The target, an Erysipelotrichaceae protein with a ribosomal L7Ae/L30e/S12e/Gadd45 domain, presents a largely polar site: loops and a short stretch of helix bearing charges of both signs. A binder must replace the water around these groups with suitable partners while burying what little nonpolar surface there is.

Target sequence: MQDKVVNSIQMAIRAGKTIRGEGLIPSIINGSSKLVIYTSTIGNNSKKKILNKSKTAGIPAFELDELRFNSISNKAASAYGITDQGFAASLIEKLTSDKSTSADFNLSADTEKK

Starting minibinder, 79 residues: SLSREELKALIRELIDEAIERLRRRQPGRSDEDVRLIVWDAADYYDDDDEGEIDVGGERMEGKSRAEVRAIARRVFAAL

Computed backbone of the complex, before any changes:
């Protein structure tokens, strides 16, 4: 069974349109990242920082189940920032319709009307 | 007990120690990945002057130097 969310993130990585690690929080703050995806096992301090900075920047942040997240790459990561608007928009649509993600929306988004 | 600055300095020392240890144990990993693995496990940000200081989810304020070392080594032992 193919995971469309995982596949789309992998394509963004191959296209050089992702940030991970030390550059992630700065990329949220400066607007380079348009979307953040973090693993369900991310540390509480990192999660709070990602969510707070994403809310301030007005971008969505989604949690992805650890098993699915770990299938993205063999390189170390706890979160990815997607820096291309096209990849981000496509991923947001896939993440929003993904039934296995119970937190489909960033609560900082002012779009509770569908 | 440690001042906030002394505590942050000790935590950075322990993170660097963990990075060197992991680099020796996993020589096939890139330096970037080794740093990421350790910093993620620490779950620690040093840019807050007034926030709580936790390493691996363990509260560090008020602890002795020996306690901080023991906790941090336990957190990094899983790597």
């Amino acid at each position: 069974m193919q995971d469309k969310v995982v596949n789309s993130i992998q394509m963004a990585i191959r296209a050089g349109k992702t940030i991970r690690g030390e550059g992630l929080i700065p990329s949220i703050i400066n607007g380079s990242s348009k979307l953040v995806i973090y693993t369900s096992t991310i540390g509480n301090n990192s999660k709070k920082k990602i969510l707070n900075k994403s809310k301030t920047a007005g971008i969505p942040a989604f949690e992805l189940d650890e098993l699915r997240f770990n299938s993205i790459s063999n390189k170390a990561a706890s979160a990815y920032g997607i820096t291309d608007q096209g990849f981000a928009a496509s991923l947001i649509e896939k993440l929003t319709s993904d039934k296995s993600t119970s937190a489909d929306f960033n609560l900082s988004a002012d779009t509770e009307k569908k | 007990s440690l001042s906030r600055e002394e505590l942050k300095a000790l935590i950075r020392e322990l993170i660097d120690e963990a990075i060197e240890r992991l680099r020796r144990r996993q020589p096939g990993r890139s330096d970037e990945d080794v740093r990421l693995i350790v910093w993620d496990a620490a779950d620690y940000y040093d840019d807050d002057d007034e926030g709580e200081i936790d390493v691996g989810g363990e509260r560090m304020e008020g602890k002795s130097r020996a306690e901080v070392r023991a906790i941090a080594r336990r957190v990094f032992a899983a790597l």

All structures and binding outcomes here are computed, and none has been tested by experiment. Each variant is compared with the template, the best design so far. Swaps always refer to binder positions.

## Variant 1: positions 32, 35, 45 and 47

The swaps are E to K at position 32, R to K at 35, Y to W at 45 and D to Y at 47. E32, R35 and D47 form salt bridges with target R20, E22 and K49, respectively, while Y45 lies against target N45, S46 and K49, hydrogen-bonding to S46. Predicted binding is much weaker, with no reliable placement. Lost charge pairing may contribute.

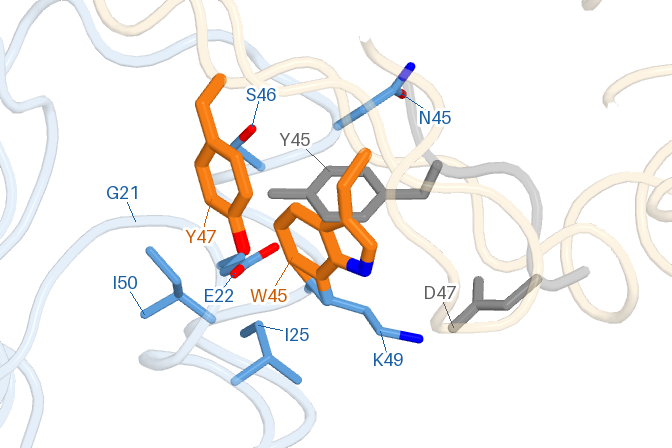
Y to W at 45 and D to Y at 47 near target N45, S46 and K49, with old side chains gray, new ones orange and target residues blue. In every panel, a dashed line is a polar contact in that particular model; some don't hold up in repeat predictions, and the text doesn't count them.

## Variant 2: positions 29, 36, 45 and 47

This variant combines R to L at position 29, L to E at 36, Y to M at 45 and D to Y at 47. R29 grazes target N74, L36 rests on target R20, G21 and A76, and Y45 and D47 share target K49. It scores far below the template and docks uncertainly. A carboxylate at 36 may be costly to bury.

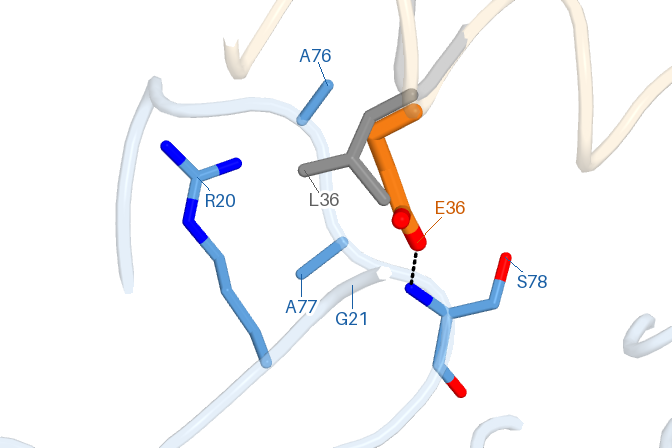
L to E at 36 beside target R20, G21 and A76.

## Variant 3: positions 35 and 43

R to H at position 35 alters the partner of target E22. D to S at 43 replaces a residue that hydrogen-bonds to the target backbone at N44, N45 and S46. The calculation strongly disfavors the pair and finds no dependable arrangement. Aspartate suits the exposed amides at the start of a helix, and the shorter, neutral serine probably caps them less well.

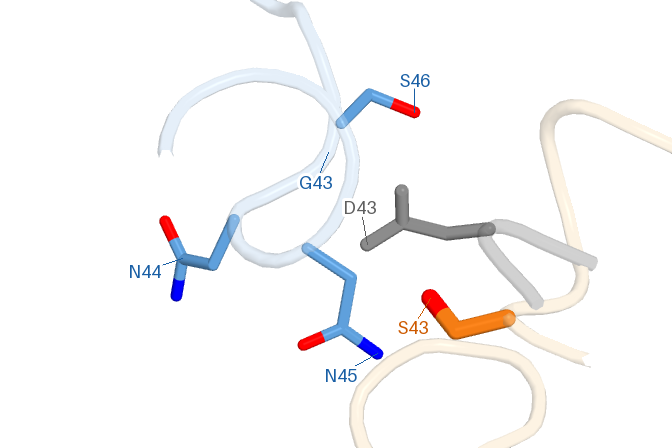
D to S at 43, overlaid on the template's pose, with target G43 to S46.

## Variant 4: positions 45 and 54

Y to R at position 45 changes the ring lying against target N45, S46 and K49, and D to E at 54 lengthens a residue that just reaches target N45. Predicted binding is sharply reduced, leaving the geometry unresolved. Arginine may be repelled by target K49.

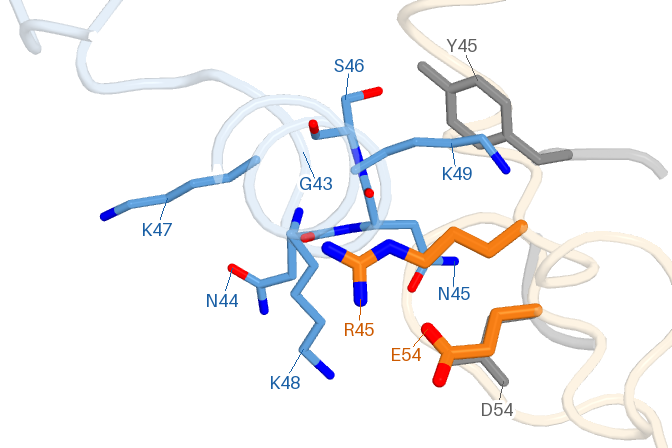
Y to R at 45 and D to E at 54, overlaid on the template's pose, near target N45 and K49.

## Variant 5: positions 33, 40, 45 and 54

The swaps are D to W at position 33, D to Y at 40, Y to L at 45 and D to Y at 54. D33 pairs with target R20 and touches target K75 and A76, D40 hydrogen-bonds to target S78, and Y45 and D54 border target N45. The set is computed to be highly unfavorable, with no settled complex. Bulky rings may fit poorly where small acids sit.

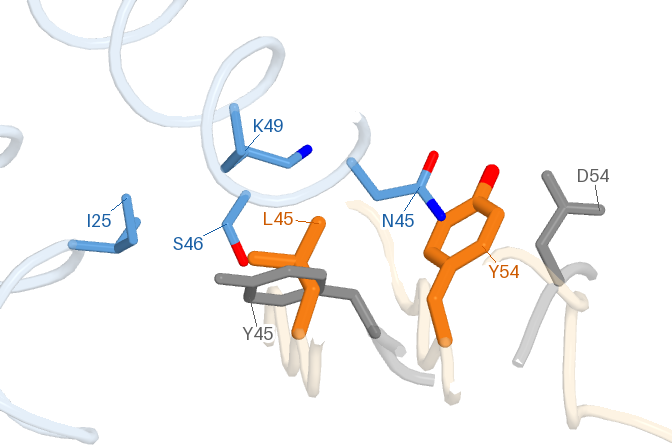
Y to L at 45 and D to Y at 54 with target N45, S46 and K49.

## Variant 6: positions 36 and 47

L to I at position 36 reshapes the contact with target R20, G21 and A76, and D to F at 47 replaces the partner of target K49. Predicted binding is essentially unchanged, and the template stays. I36 keeps the same neighbors, while F47 meets target I25. Nonpolar contact may compensate for the lost salt bridge.

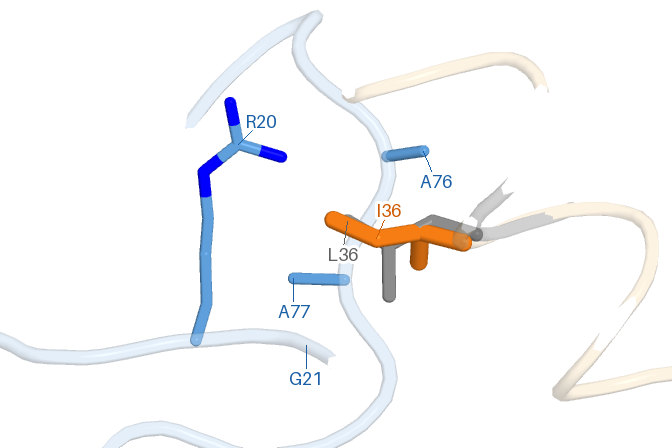
L to I at 36 against target R20, G21 and A76.

## Variant 7: positions 32, 35, 40 and 54

Here the swaps are E to R at position 32, R to K at 35, D to N at 40 and D to G at 54. The old residues meet target R20, E22, S78 and, marginally, N45. The variant scores far below the template and cannot be placed with confidence. Repulsion between R32 and target R20 is one plausible cause.

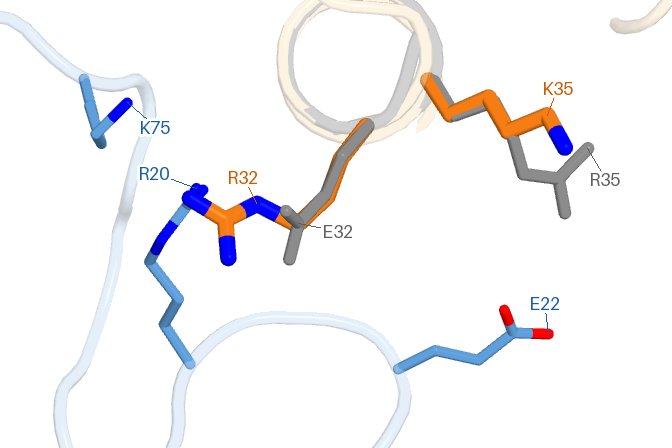
E to R at 32 and R to K at 35, overlaid on the template's pose, near target R20 and E22.

## Variant 8: positions 36, 40, 45 and 54

This variant carries L to I at position 36, D to N at 40, Y to I at 45 and D to E at 54. L36 covers target R20, G21 and A76, D40 bonds to target S78, Y45 contacts target N45, S46 and K49, and D54 skims target N45. Predicted binding is improved, and all four swaps enter the template.

I36 and N40 preserve the earlier contacts. I45 gives up target S46 but still lies against target N45 and K49, and E54 now hydrogen-bonds to target N45. Glutamate's extra reach may help, although no swap can be credited alone.

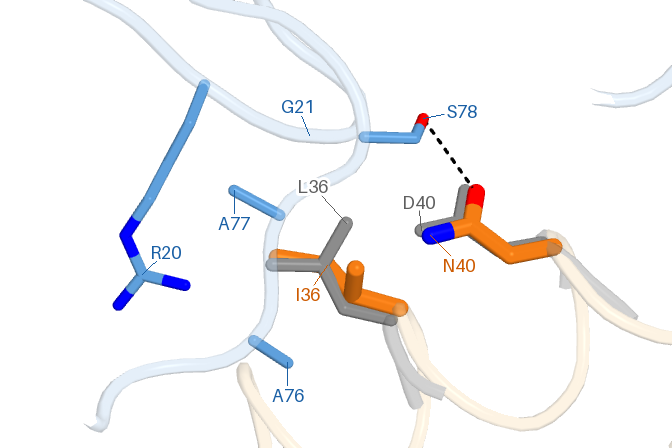
L to I at 36 and D to N at 40 with target R20, G21, A76 and S78.

## Variant 9: positions 36, 37, 45 and 47

The swaps are I to L at position 36, I to E at 37, I to K at 45 and D to Y at 47. I36 and I37 share target A76, while I45 and D47 share target K49. Predicted binding is far weaker, with no trustworthy pose. Leucine at 36 is accommodated in the starting design, so the charges introduced beside target A76 and K49 are likelier causes.

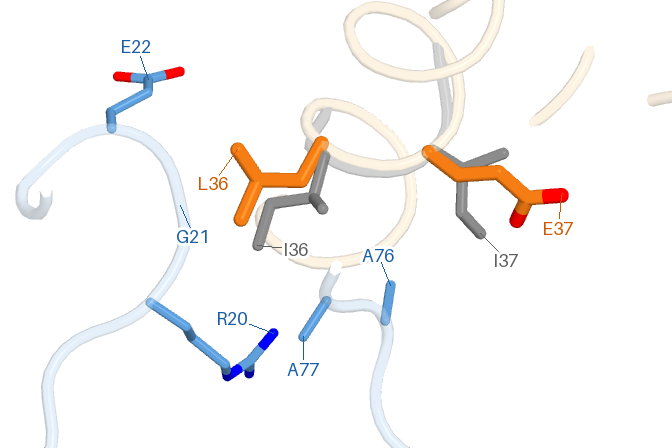
I to L at 36 and I to E at 37, overlaid on the template's pose, near target G21 and A76.

## Variant 10: positions 36, 43, 45 and 54

I to L at position 36, over target G21, accompanies D to Y at 43, I to V at 45 and E to K at 54, all at residues that contact target N45. The calculation heavily disfavors the combination, and its placement is uncertain. Tyrosine presumably cannot reproduce the aspartate's helix cap.

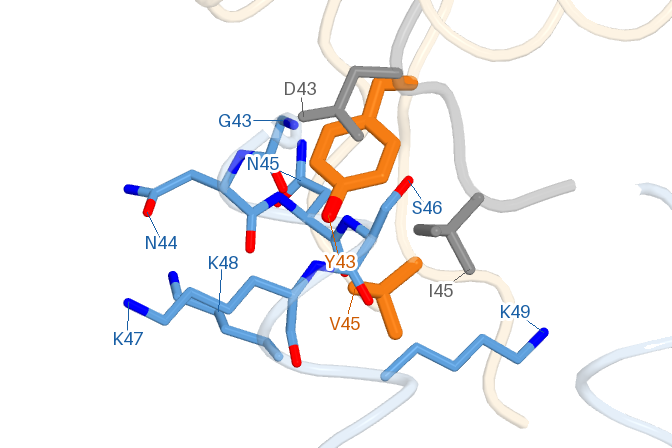
D to Y at 43 and I to V at 45, overlaid on the template's pose, near target N44 to S46 and K49.

## Variant 11: positions 32 and 43

E to K at position 32 reverses the charge facing target R20, and D to Y at 43 replaces the cap on target N44 to S46. The variant scores far below the template, without a credible docking. Either repulsion or loss of the cap could account for this.

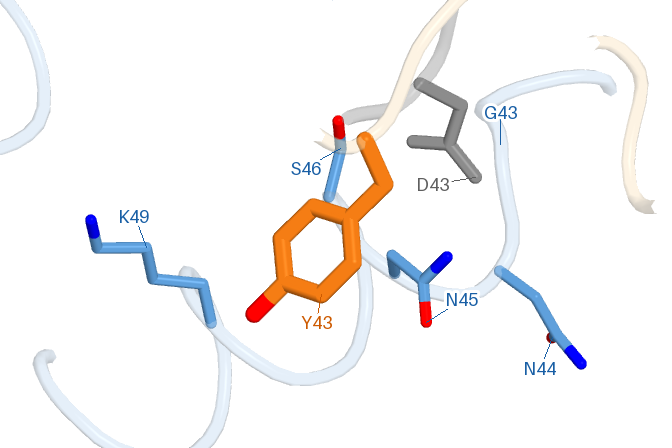
D to Y at 43, overlaid on the template's pose, with target G43 to S46.

## Variant 12: positions 32 and 40

E to Q at position 32 neutralizes a partner of target R20, and N to D at 40 restores the original residue bonded to target S78. Predicted binding is stronger, and both swaps are carried forward.

Q32 lies against target R20 and hydrogen-bonds to it, so a salt bridge from this position appears dispensable, perhaps because binder D33 already supplies one. D40 retains the bond to target S78 and, being charged, may accept it more strongly. The two contributions cannot be separated.

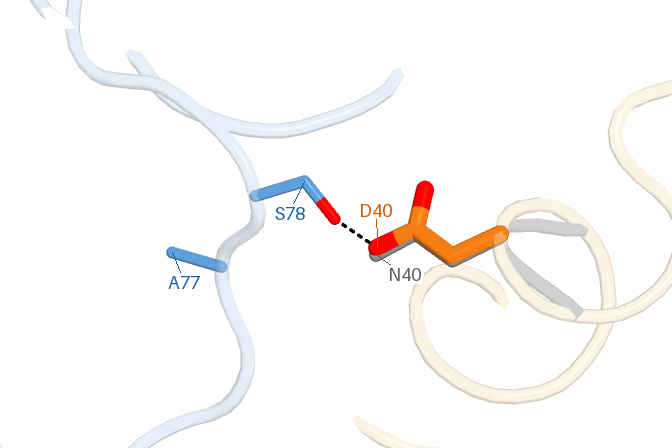
N to D at 40 beside target A77 and S78.

## Variant 13: positions 33, 35, 47 and 54

The swaps are D to G at position 33, R to E at 35, D to N at 47 and E to L at 54. The old residues form salt bridges with target R20, E22 and K49 and a hydrogen bond with target N45. Predicted binding is greatly reduced, and no convincing complex emerges. Besides losing these pairings, the variant probably sets E35 against the like charge of target E22.

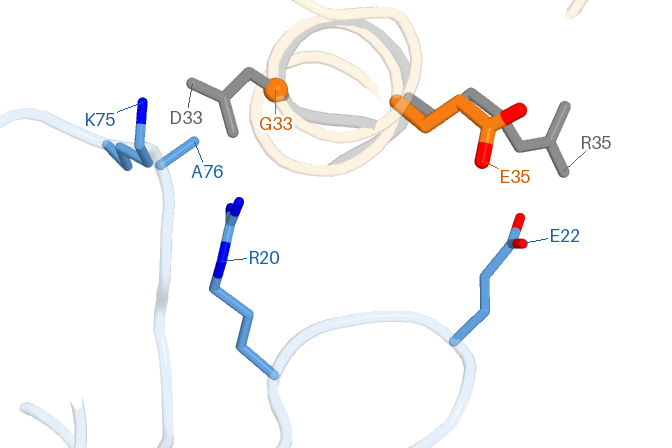
D to G at 33 and R to E at 35, overlaid on the template's pose, near target R20 and E22.

## Variant 14: positions 29, 36, 41 and 45

This variant has R to I at position 29, I to D at 36, A to V at 41 and I to D at 45. R29 and A41 make no persistent contact, I36 covers target R20, G21 and A76, and I45 meets target N45 and K49. The set is computed to be strongly unfavorable.

I29 and V41 also lack steady contacts, while D36 and D45 gain salt bridges to target R20 and K49. However, position 36 loses target A76, position 45 loses target N45, Q32 loses its hydrogen bond to target R20, and D33 leaves target K75 and A76. The new ion pairs apparently do not repay the lost packing.

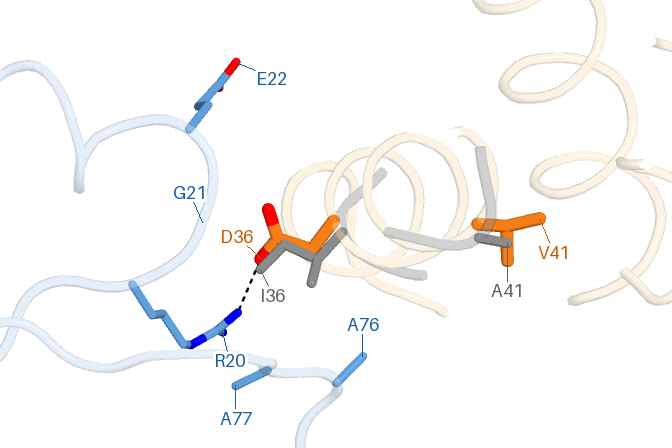
I to D at 36 and A to V at 41 with target R20, G21 and A76.

## Variant 15: positions 32 and 37

Q to Y at position 32 changes a hydrogen-bond partner of target R20, and I to K at 37 changes a residue resting on target A76. The variant scores far below the template, with its orientation in doubt. Lysine, like glutamate earlier, may be a poor match for the alanine methyl group.

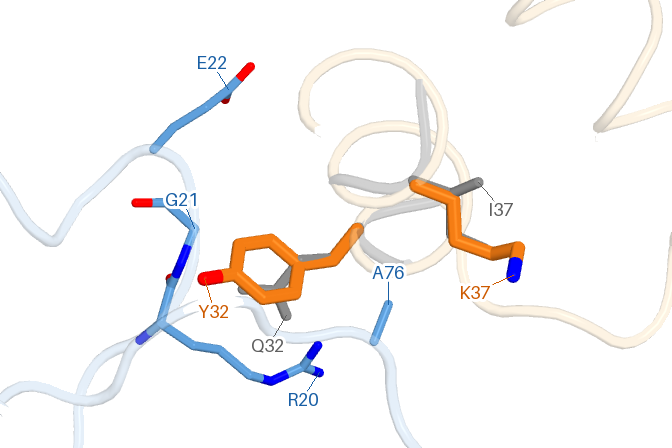
Q to Y at 32 and I to K at 37, overlaid on the template's pose, near target R20 and A76.

## Variant 16: positions 32, 45, 47 and 54

The swaps are Q to D at position 32, I to T at 45, D to L at 47 and E to Q at 54. Q32 bonds to target R20, and the others engage target N45 and K49 between them. Predicted binding is much weaker, and no pose is well supported. The earlier contacts do not single out a cause.

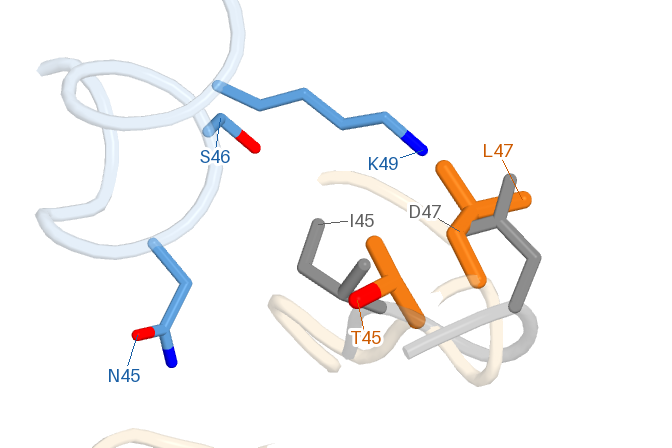
D to L at 47 and I to T at 45, overlaid on the template's pose, with target N45, S46 and K49.

## Variant 17: positions 36 and 43

I to E at position 36 charges the residue over target R20, G21 and A76, and D to I at 43 replaces the cap on target N44 to S46. The calculation strongly disfavors this pair and yields no secure placement. The chemistry seems inverted, with an acid on a packing surface and a hydrocarbon facing backbone amides.

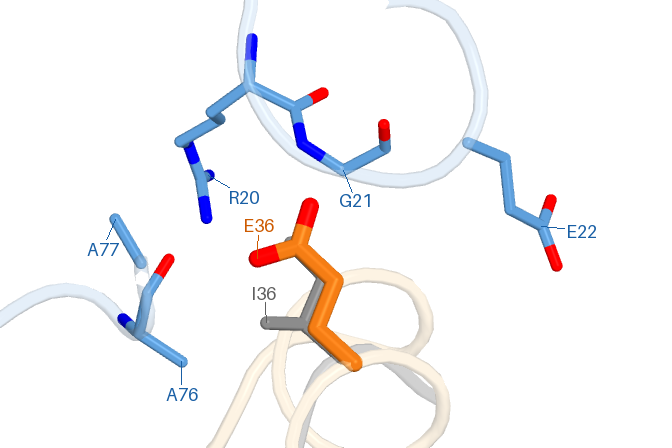
I to E at 36, overlaid on the template's pose, near target R20, G21 and A76.

## What the predictions favor

The best design is variant 12, which scores above the start and has a confidently predicted interface. Its net swaps are E to Q at position 32, L to I at 36, Y to I at 45 and D to E at 54.

Final sequence: SLSREELKALIRELIDEAIERLRRRQPGRSDQDVRIIVWDAADYIDDDDEGEIEVGGERMEGKSRAEVRAIARRVFAAL

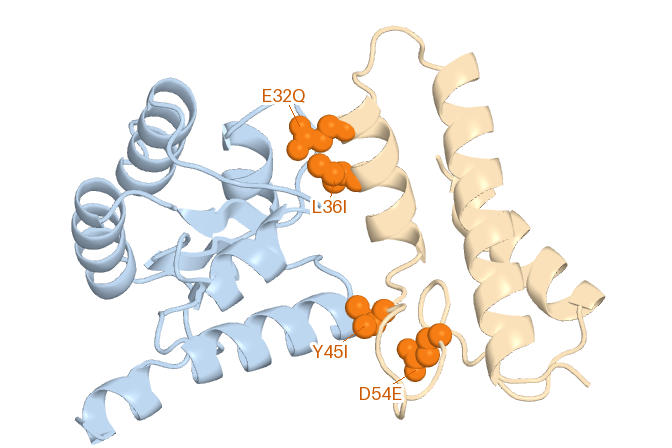
The final complex, with the target pale blue, the binder pale orange and side chains that differ from the start as orange spheres.

Along the binder's second helix, the predictions favor aliphatic residues at 36 and 37 against target A76, with 36 also covering target R20 and G21. Around them, Q32 and D33 engage target R20, R35 pairs with target E22, and D40 accepts a hydrogen bond from target S78.

In the binder's following loop, they favor D43 capping target N44 to S46, isoleucine at 45 against target N45 and K49, and E54 reaching target N45. D47 pairs with target K49, although phenylalanine is tolerated there in one variant.

The predictions argue against charges at 36, 37 or 45, a positive residue at 32, and replacing D33, R35 or D43. Every variant making such a change scores far below its template, but each carries more than one swap, so these preferences remain inferences.